# Mutating a minibinder against a DUF4440 protein

A methionine on one strand of the target touches two helices and the tail of the starting binder. The target is a DUF4440 domain-containing protein from Hyphomicrobiales, and the binder is a 93-residue minibinder. All structures and binding outcomes here are computed, not measured.

Target sequence: MSVLKEKLFDLEEGFWEGDAEFYRLNADEKCLVAFPGMVEVLENEALAGTVKQDDRWKDVTFSAQKLLCPAPTVAVIAYEATARKADGEPQRSSVTSGYIDRDGKWKLAWHHHTPLS

Starting binder: SANRVLIRILLRQLERMSRAMGNRNPRMRKIIRKIRRVLEEEEDHDEDEEEEEEEEELIEEVANFVRNLRRDDYDEYRPFIDQFEFILDYFPF

In silico complex, binder last:
């Protein structure tokens, strides 16, 4: 796995499990978030503000990880995830997230989350 | 506030669901009006605990309403209900 691929999947895990401060630091100025039936473009503070500290994903694992860099400052990752909430059952998802390099720091610019089954 | 961002997203989804039902669900229209009233109120930068509690209660009221729709076997609207519950439970990631 390339150094960039490892870095981006480390960041991605942080968005699954991390708190609002992680989002403030690592999401871009505007970030597109998509779920089935919903697409929003949120400014950094608005997105981070929706993160509830006591409601983060646990036991996150990734599989089928792919990386595509269509430009030197743009990276797209795609993967399947398994994760759970607190006392919930594991959920499977298909995910695509986009990152942009802002002065040597990769920032989340989009996230598309689709539940599998 | 963070709660008000989520409340706006939920309002948009409720409005889409209401239109899909032909705007024929009076309880849904009532909850939409309640949300609109809350969003029309000015918020200051430093919301107090009472205002945050009211917003949290509204989010829970919306969640309970949607769960009741599923329990009442609204099969033809099942995809909207599924999408709404997924957003409620898992947004932003």
């Amino acid at each position: 796995m390339s150094v960039l691929k490892e870095k981006l999947f480390d960041l991605e895990e942080g968005f699954w499990e991390g708190d609002a401060e992680f989002y403030r630091l690592n999401a871009d100025e505007k970030c597109l978030v998509a779920f089935p039936g919903m697409v929003e473009v949120l400014e950094n503070e608005a997105l981070a503000g929706t993160v509830k500290q006591d409601d983060r994903w646990k036991d996150v694992t990734f599989s089928a990880q792919k990386l595509l860099c269509p430009a030197p400052t743009v990276a797209v990752i795609a993967y399947e995830a398994t994760a759970r909430k607190a006392d919930g059952e594991p959920q499977r998802s298909s995910v695509t997230s986009g990152y942009i390099d802002r002065d040597g720091k990769w920032k989340l610019a989009w996230h598309h989350h689709t539940p599998l089954s | 506030s963070a709660n008000r961002v989520l409340i706006r997203i939920l309002l948009r989804q409720l409005e889409r669901m209401s239109r899909a039902m032909g705007n024929r669900n009076p309880r849904m229209r009532k909850i939409i009006r309640k949300i609109r009233r809350v969003l029309e109120e000015e918020e200051d930068h430093d919301e107090d605990e009472e205002e945050e509690e009211e917003e949290e209660e509204l989010i829970e009221e919306v969640a309970n309403f949607v769960r009741n729709l599923r329990r009442d076997d609204y099969d033809e609207y099942r995809p909207f209900i599924d999408q709404f519950e997924f957003i409620l439970d898992y947004f932003p990631f």

That methionine is target M38. Binder helix 1 runs past it and target E40, while helix 4 covers target F35, P36 and W57. The binder's tail, F91 to F93, ends in a pocket that includes target F15, W16 and Y23. Each candidate is made from the best design so far and compared with it.

## Q13M/D89K

Is the binder predicted to attach better after Q13M/D89K? Yes, and both mutations are carried forward.

On helix 1, methionine keeps the glutamine's contact with target M38 and offers it a more hydrophobic partner. On helix 4, D89 has a backbone hydrogen bond to target K85, whereas the new lysine only grazes target D55 and K85. Either the nonpolar pairing or the charge reversal could account for the gain.

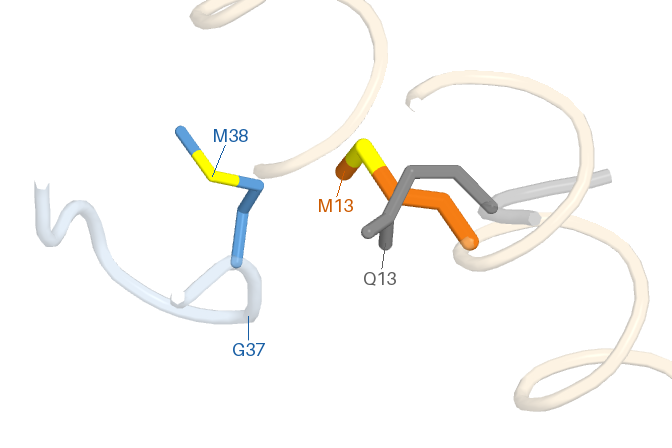
Q13M beside target G37 and M38, with the old side chain gray, the new one orange and target residues blue. Throughout, dashed lines are the polar contacts of just the one model drawn; the description keeps to bonds found in a majority of the models.

## F93H

Does F93H gain or lose predicted affinity? It loses a great deal and is dropped.

Binder F93 nestles among target E12, F15, W16, Y23, L108 and H111, with a backbone hydrogen bond to target H113. The smaller, more polar histidine probably suits this aromatic pocket poorly, but the variant cannot be placed reliably, so its contacts are unknown.

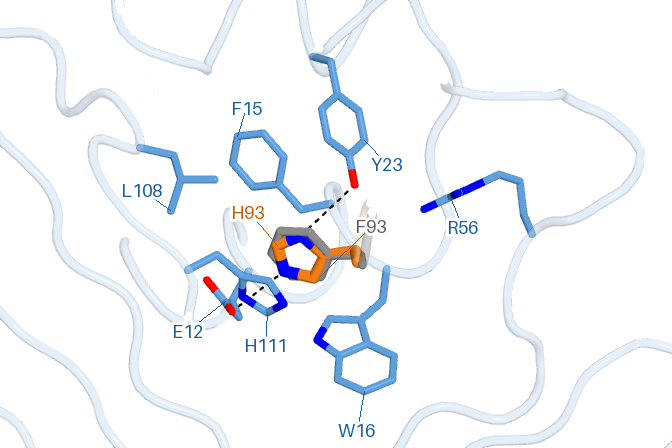
F93H among target E12, F15, W16, Y23, L108 and H111.

## I87P

Does I87P help, hurt or leave modelled binding alone? It hurts, so isoleucine stays.

Binder I87 rests against target F35 and M38, while proline finds no lasting contact. Proline also lacks the amide hydrogen a helix uses, so it may distort helix 4. That would fit the shifts nearby: binder F86 loses target H113, and binder Y90 picks up target P115.

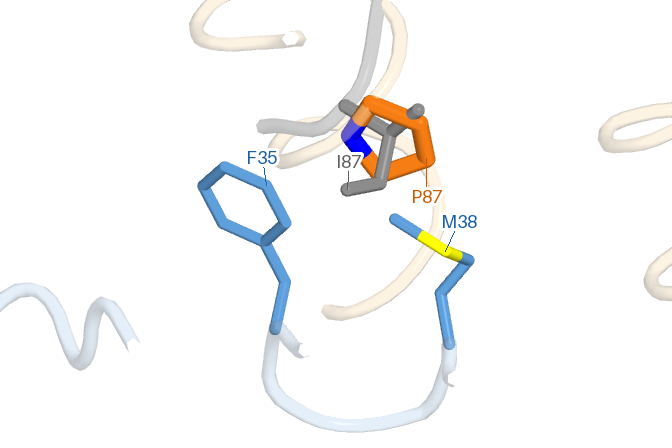
I87P beside target F35 and M38.

## A2G

Would A2G make a stronger or a weaker binder? Stronger, by prediction, and it joins the best design so far.

Alanine at the start of helix 1 touches target G49, while glycine only skims target G49 and T50. Binder R16 also loses its close fit against target G37. These contacts do not explain the gain.

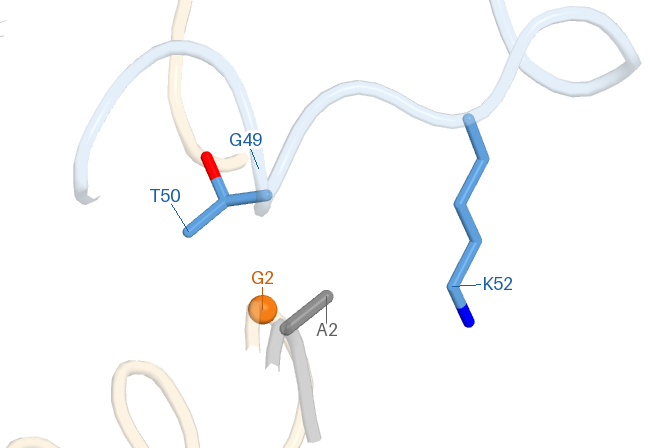
A2G near target G49, T50 and K52.

## F93H with G2 in place

If only improvements are worth making, does F93H qualify on this background? It does not: predicted binding falls, and F93 stays.

This time the histidine can be placed. It lies against target F15, W16 and H111 and hydrogen-bonds to target E12, Y23 and H111. However, it lacks phenylalanine's contact with target L108, and binder F91 loses target L42. The new hydrogen bonds may not repay the cost of taking a polar ring out of water.

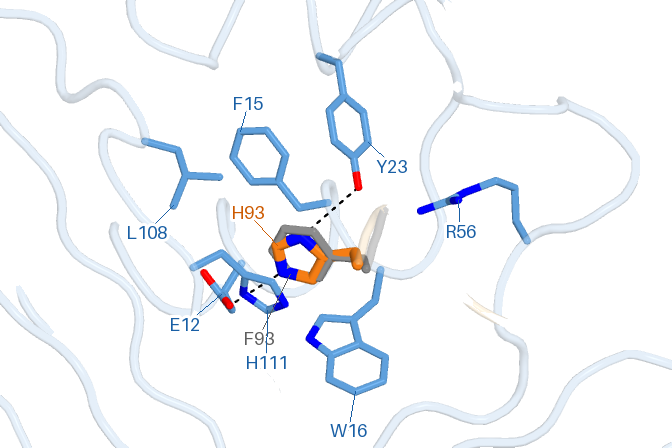
F93H with target E12, F15, W16, Y23, L108 and H111.

## R16H/Q83F

Does R16H/Q83F improve the fit to the target? No, computed binding is far worse, and neither mutation is kept.

Binder R16 hydrogen-bonds to the backbone of target G37, and binder Q83 lies against target P36 and G37. Histidine may be too short to reach this loop, or phenylalanine too bulky beside it. There is no trustworthy model of the complex to separate these possibilities.

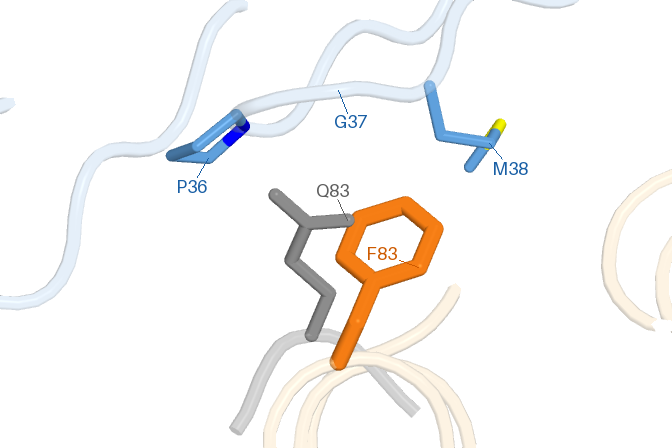
Q83F beside target P36, G37 and M38.

## I87F/Y90T

Is the binder expected to attach better after I87F/Y90T? Yes, and both mutations are carried forward.

Binder F87 keeps the isoleucine's partners, target F35 and M38, now with an aromatic ring. At binder position 90, tyrosine touches target W57, K85 and Q91, while threonine touches target F35, W57 and H113. Binder F86 also gains target P36 and T114, and binder K89 gains target W57. Enlarging one side chain while shrinking another may seat helix 4 better, though neither can take the credit alone.

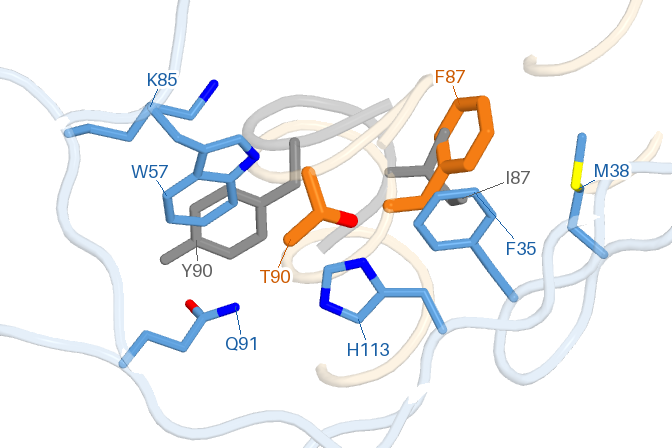
I87F and Y90T with target F35, M38, W57, K85, Q91 and H113.

## F86R/F93W

Does F86R/F93W gain or lose modelled affinity? It loses affinity, and both phenylalanines stay.

Arginine at binder position 86 keeps target P36 and P115 and hydrogen-bonds to the backbone of target S117, but gives up target F35, H113 and T114. Tryptophan touches the same pocket residues as binder F93, while its backbone hydrogen bond moves from target H113 to W57. Lost packing on helix 4, a displaced tail, or both could be responsible.

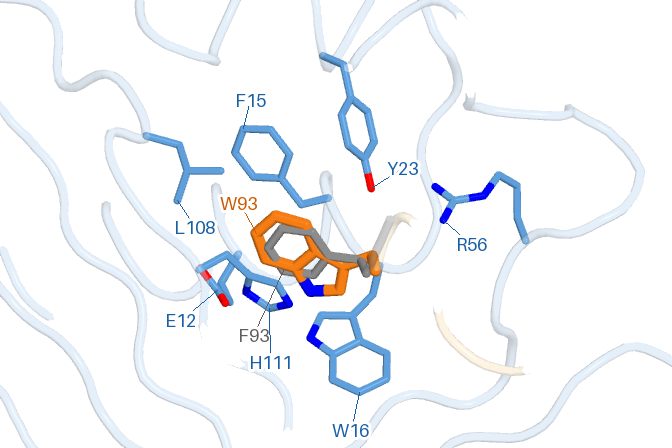
F93W among target E12, F15, W16, Y23, L108 and H111.

## R12D/F91N

Is R12D/F91N helpful, harmful or neutral? It is very harmful to predicted binding and is discarded.

Binder R12 forms a salt bridge with target E40, which aspartate would be expected to repel. Binder F91 covers target V33, F35, M38, L42 and T50, a mostly nonpolar patch with little to offer asparagine. The variant has no dependable bound arrangement, so either explanation remains an inference.

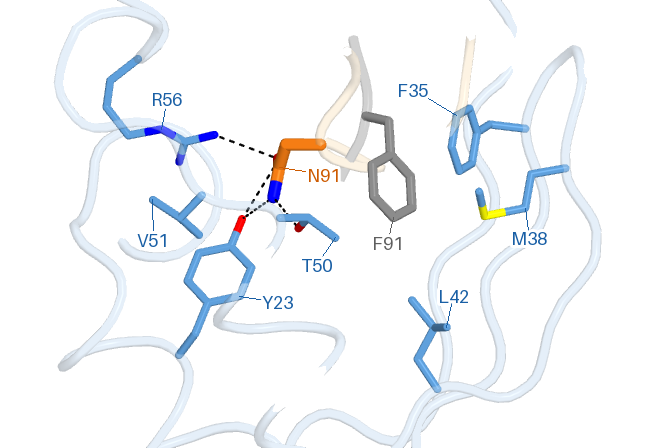
F91N near target Y23, F35, M38, L42 and T50.

## Q83Y/P92A

Would Q83Y/P92A bind more strongly or more weakly? Far more weakly, the prediction suggests, so it is set aside.

Binder Q83 touches target P36, and binder P92 sits against target Y23 and L47. The new residues cannot be located with confidence. Alanine may loosen a tail that proline holds in shape, or tyrosine may crowd the target loop, as phenylalanine might in R16H/Q83F.

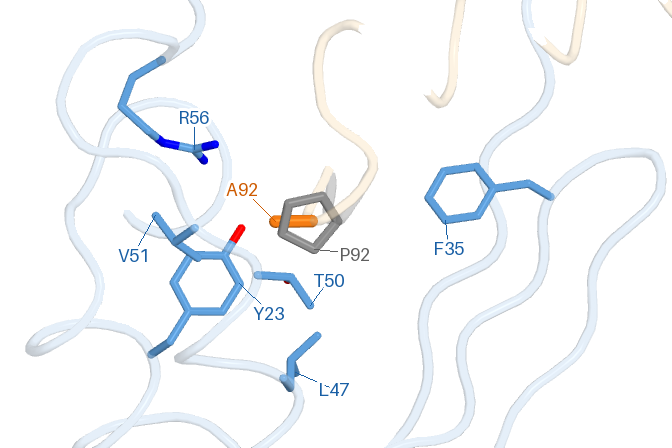
P92A near target Y23, F35, L47, T50 and V51.

## I9T/R16Q

On a budget reserved for better binders, does I9T/R16Q qualify? No, computed binding drops, and neither mutation is kept.

Binder I9 touches target M38 and E40, but threonine keeps only M38. Glutamine loses the arginine's hydrogen bond to target G37 and scarcely reaches that residue. Binder M13 also parts from target M38. Both shorter side chains plausibly weaken the hold of helix 1.

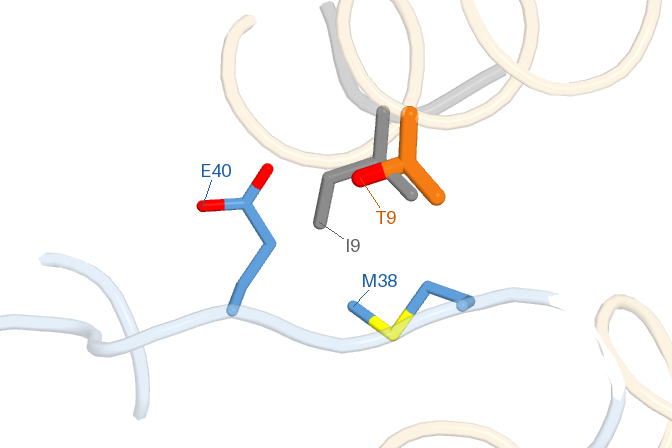
I9T beside target M38 and E40.

## K89R

Does K89R improve complementarity? No, predicted binding is essentially unchanged, and lysine stays.

In the best design so far, binder K89 has a backbone hydrogen bond to target K85 and a hydrogen bond to target Q91. Arginine preserves these and the positive charge, but loses lysine's packing against target W57 and Q91, which apparently contributes little.

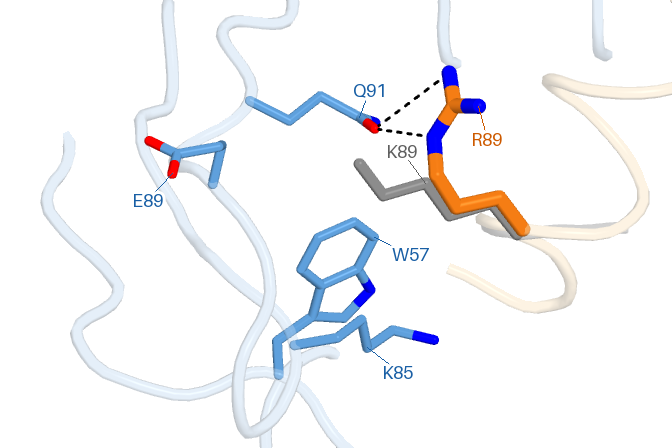
K89R with target W57, K85, E89 and Q91.

## Q83S

Does the modelled binder attach better after Q83S? No, about as before, so glutamine remains.

Serine touches target P36 just as glutamine does. Binder position 83 therefore seems not to need a long side chain.

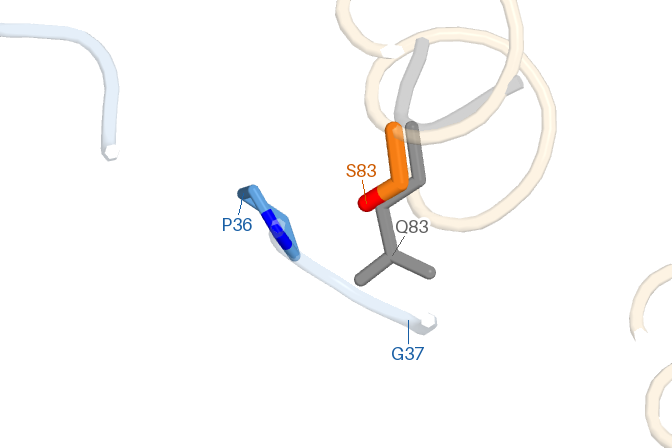
Q83S beside target P36 and G37.

## N3G/T90N

Does N3G/T90N gain or lose computed affinity? Neither, and the pair is not adopted.

Glycine gives up binder N3's hydrogen bond to target K52. Asparagine at binder position 90 keeps the threonine's contacts and adds hydrogen bonds to target Q91 and H113. The loss and gain may cancel, or each may be small.

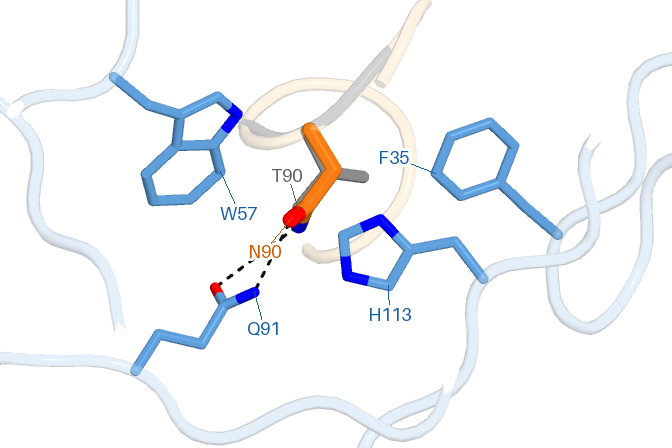
T90N with target F35, W57, Q91 and H113.

## T90S/F91K

Is T90S/F91K helpful, harmful or neutral? It is predicted to be about neutral, and the best design so far stands.

Serine keeps target F35 and W57 but loses target H113. Lysine leaves the nonpolar patch under binder F91 and forms a salt bridge with target D55, while binder P92 gains target V51. The salt bridge may offset the lost packing, so an aromatic ring at position 91 does not appear essential.

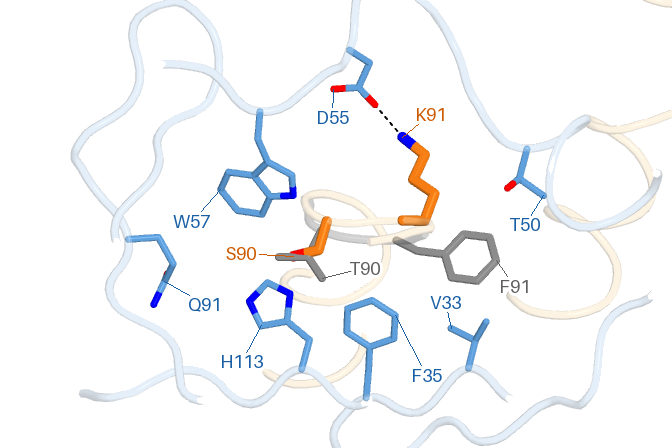
F91K and T90S with target V33, F35, T50, D55, W57 and H113.

## I9M

Would I9M make a stronger or a weaker binder? Stronger, according to the prediction, and it is kept.

Methionine retains the isoleucine's contacts with target M38 and E40 and extends to target L42. Binder R12 gains a hydrogen bond to the backbone of target V39, and binder F91 trades target M38 for L47. The longer, unbranched side chain probably fits better along this strand.

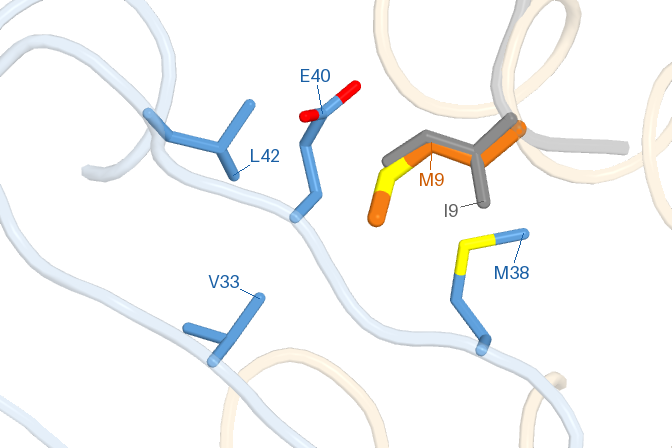
I9M with target V33, M38, E40 and L42.

## A2G/I9M/Q13M/I87F/D89K/Y90T

The best design overall combines these mutations. It is predicted to bind far better than the starting binder, and its interface is modelled with confidence.

Final binder: SGNRVLIRMLLRMLERMSRAMGNRNPRMRKIIRKIRRVLEEEEDHDEDEEEEEEEEELIEEVANFVRNLRRDDYDEYRPFIDQFEFFLKTFPF

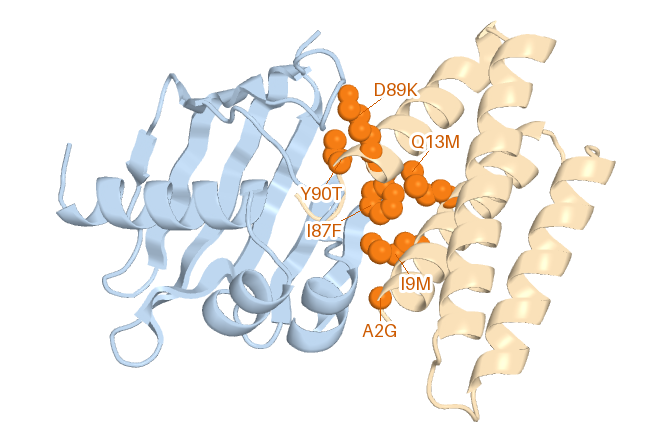
The final complex, with the target pale blue, the binder pale orange and side chains that differ from the start as orange spheres.

## What this target wants from a binder

In the binder's tail, the predictions favor F93 in the pocket formed around target F15, W16 and Y23, with P92 beside it. Binder F91 covers a nonpolar patch, though a lysine reaching target D55 is tolerated alongside T90S.

On helix 4, they favor F86 against target P36 and P115, and F87 against target F35 and M38 paired with a small polar residue at position 90. Binder position 89 accepts lysine or arginine, and position 83 glutamine or serine.

On helix 1, they favor glycine at position 2 and methionine at position 9. The best design also has M13 against target M38, R12 paired with target E40, and R16 reaching the backbone of target G37, although none of these is tested alone.

The predictions argue against histidine at binder position 93 and proline at 87. Evidence from paired mutations also cautions against aromatic rings at 83, arginine at 86, asparagine at 91, alanine at 92, tryptophan at 93, threonine at 9, and replacing the arginine at 12 or 16.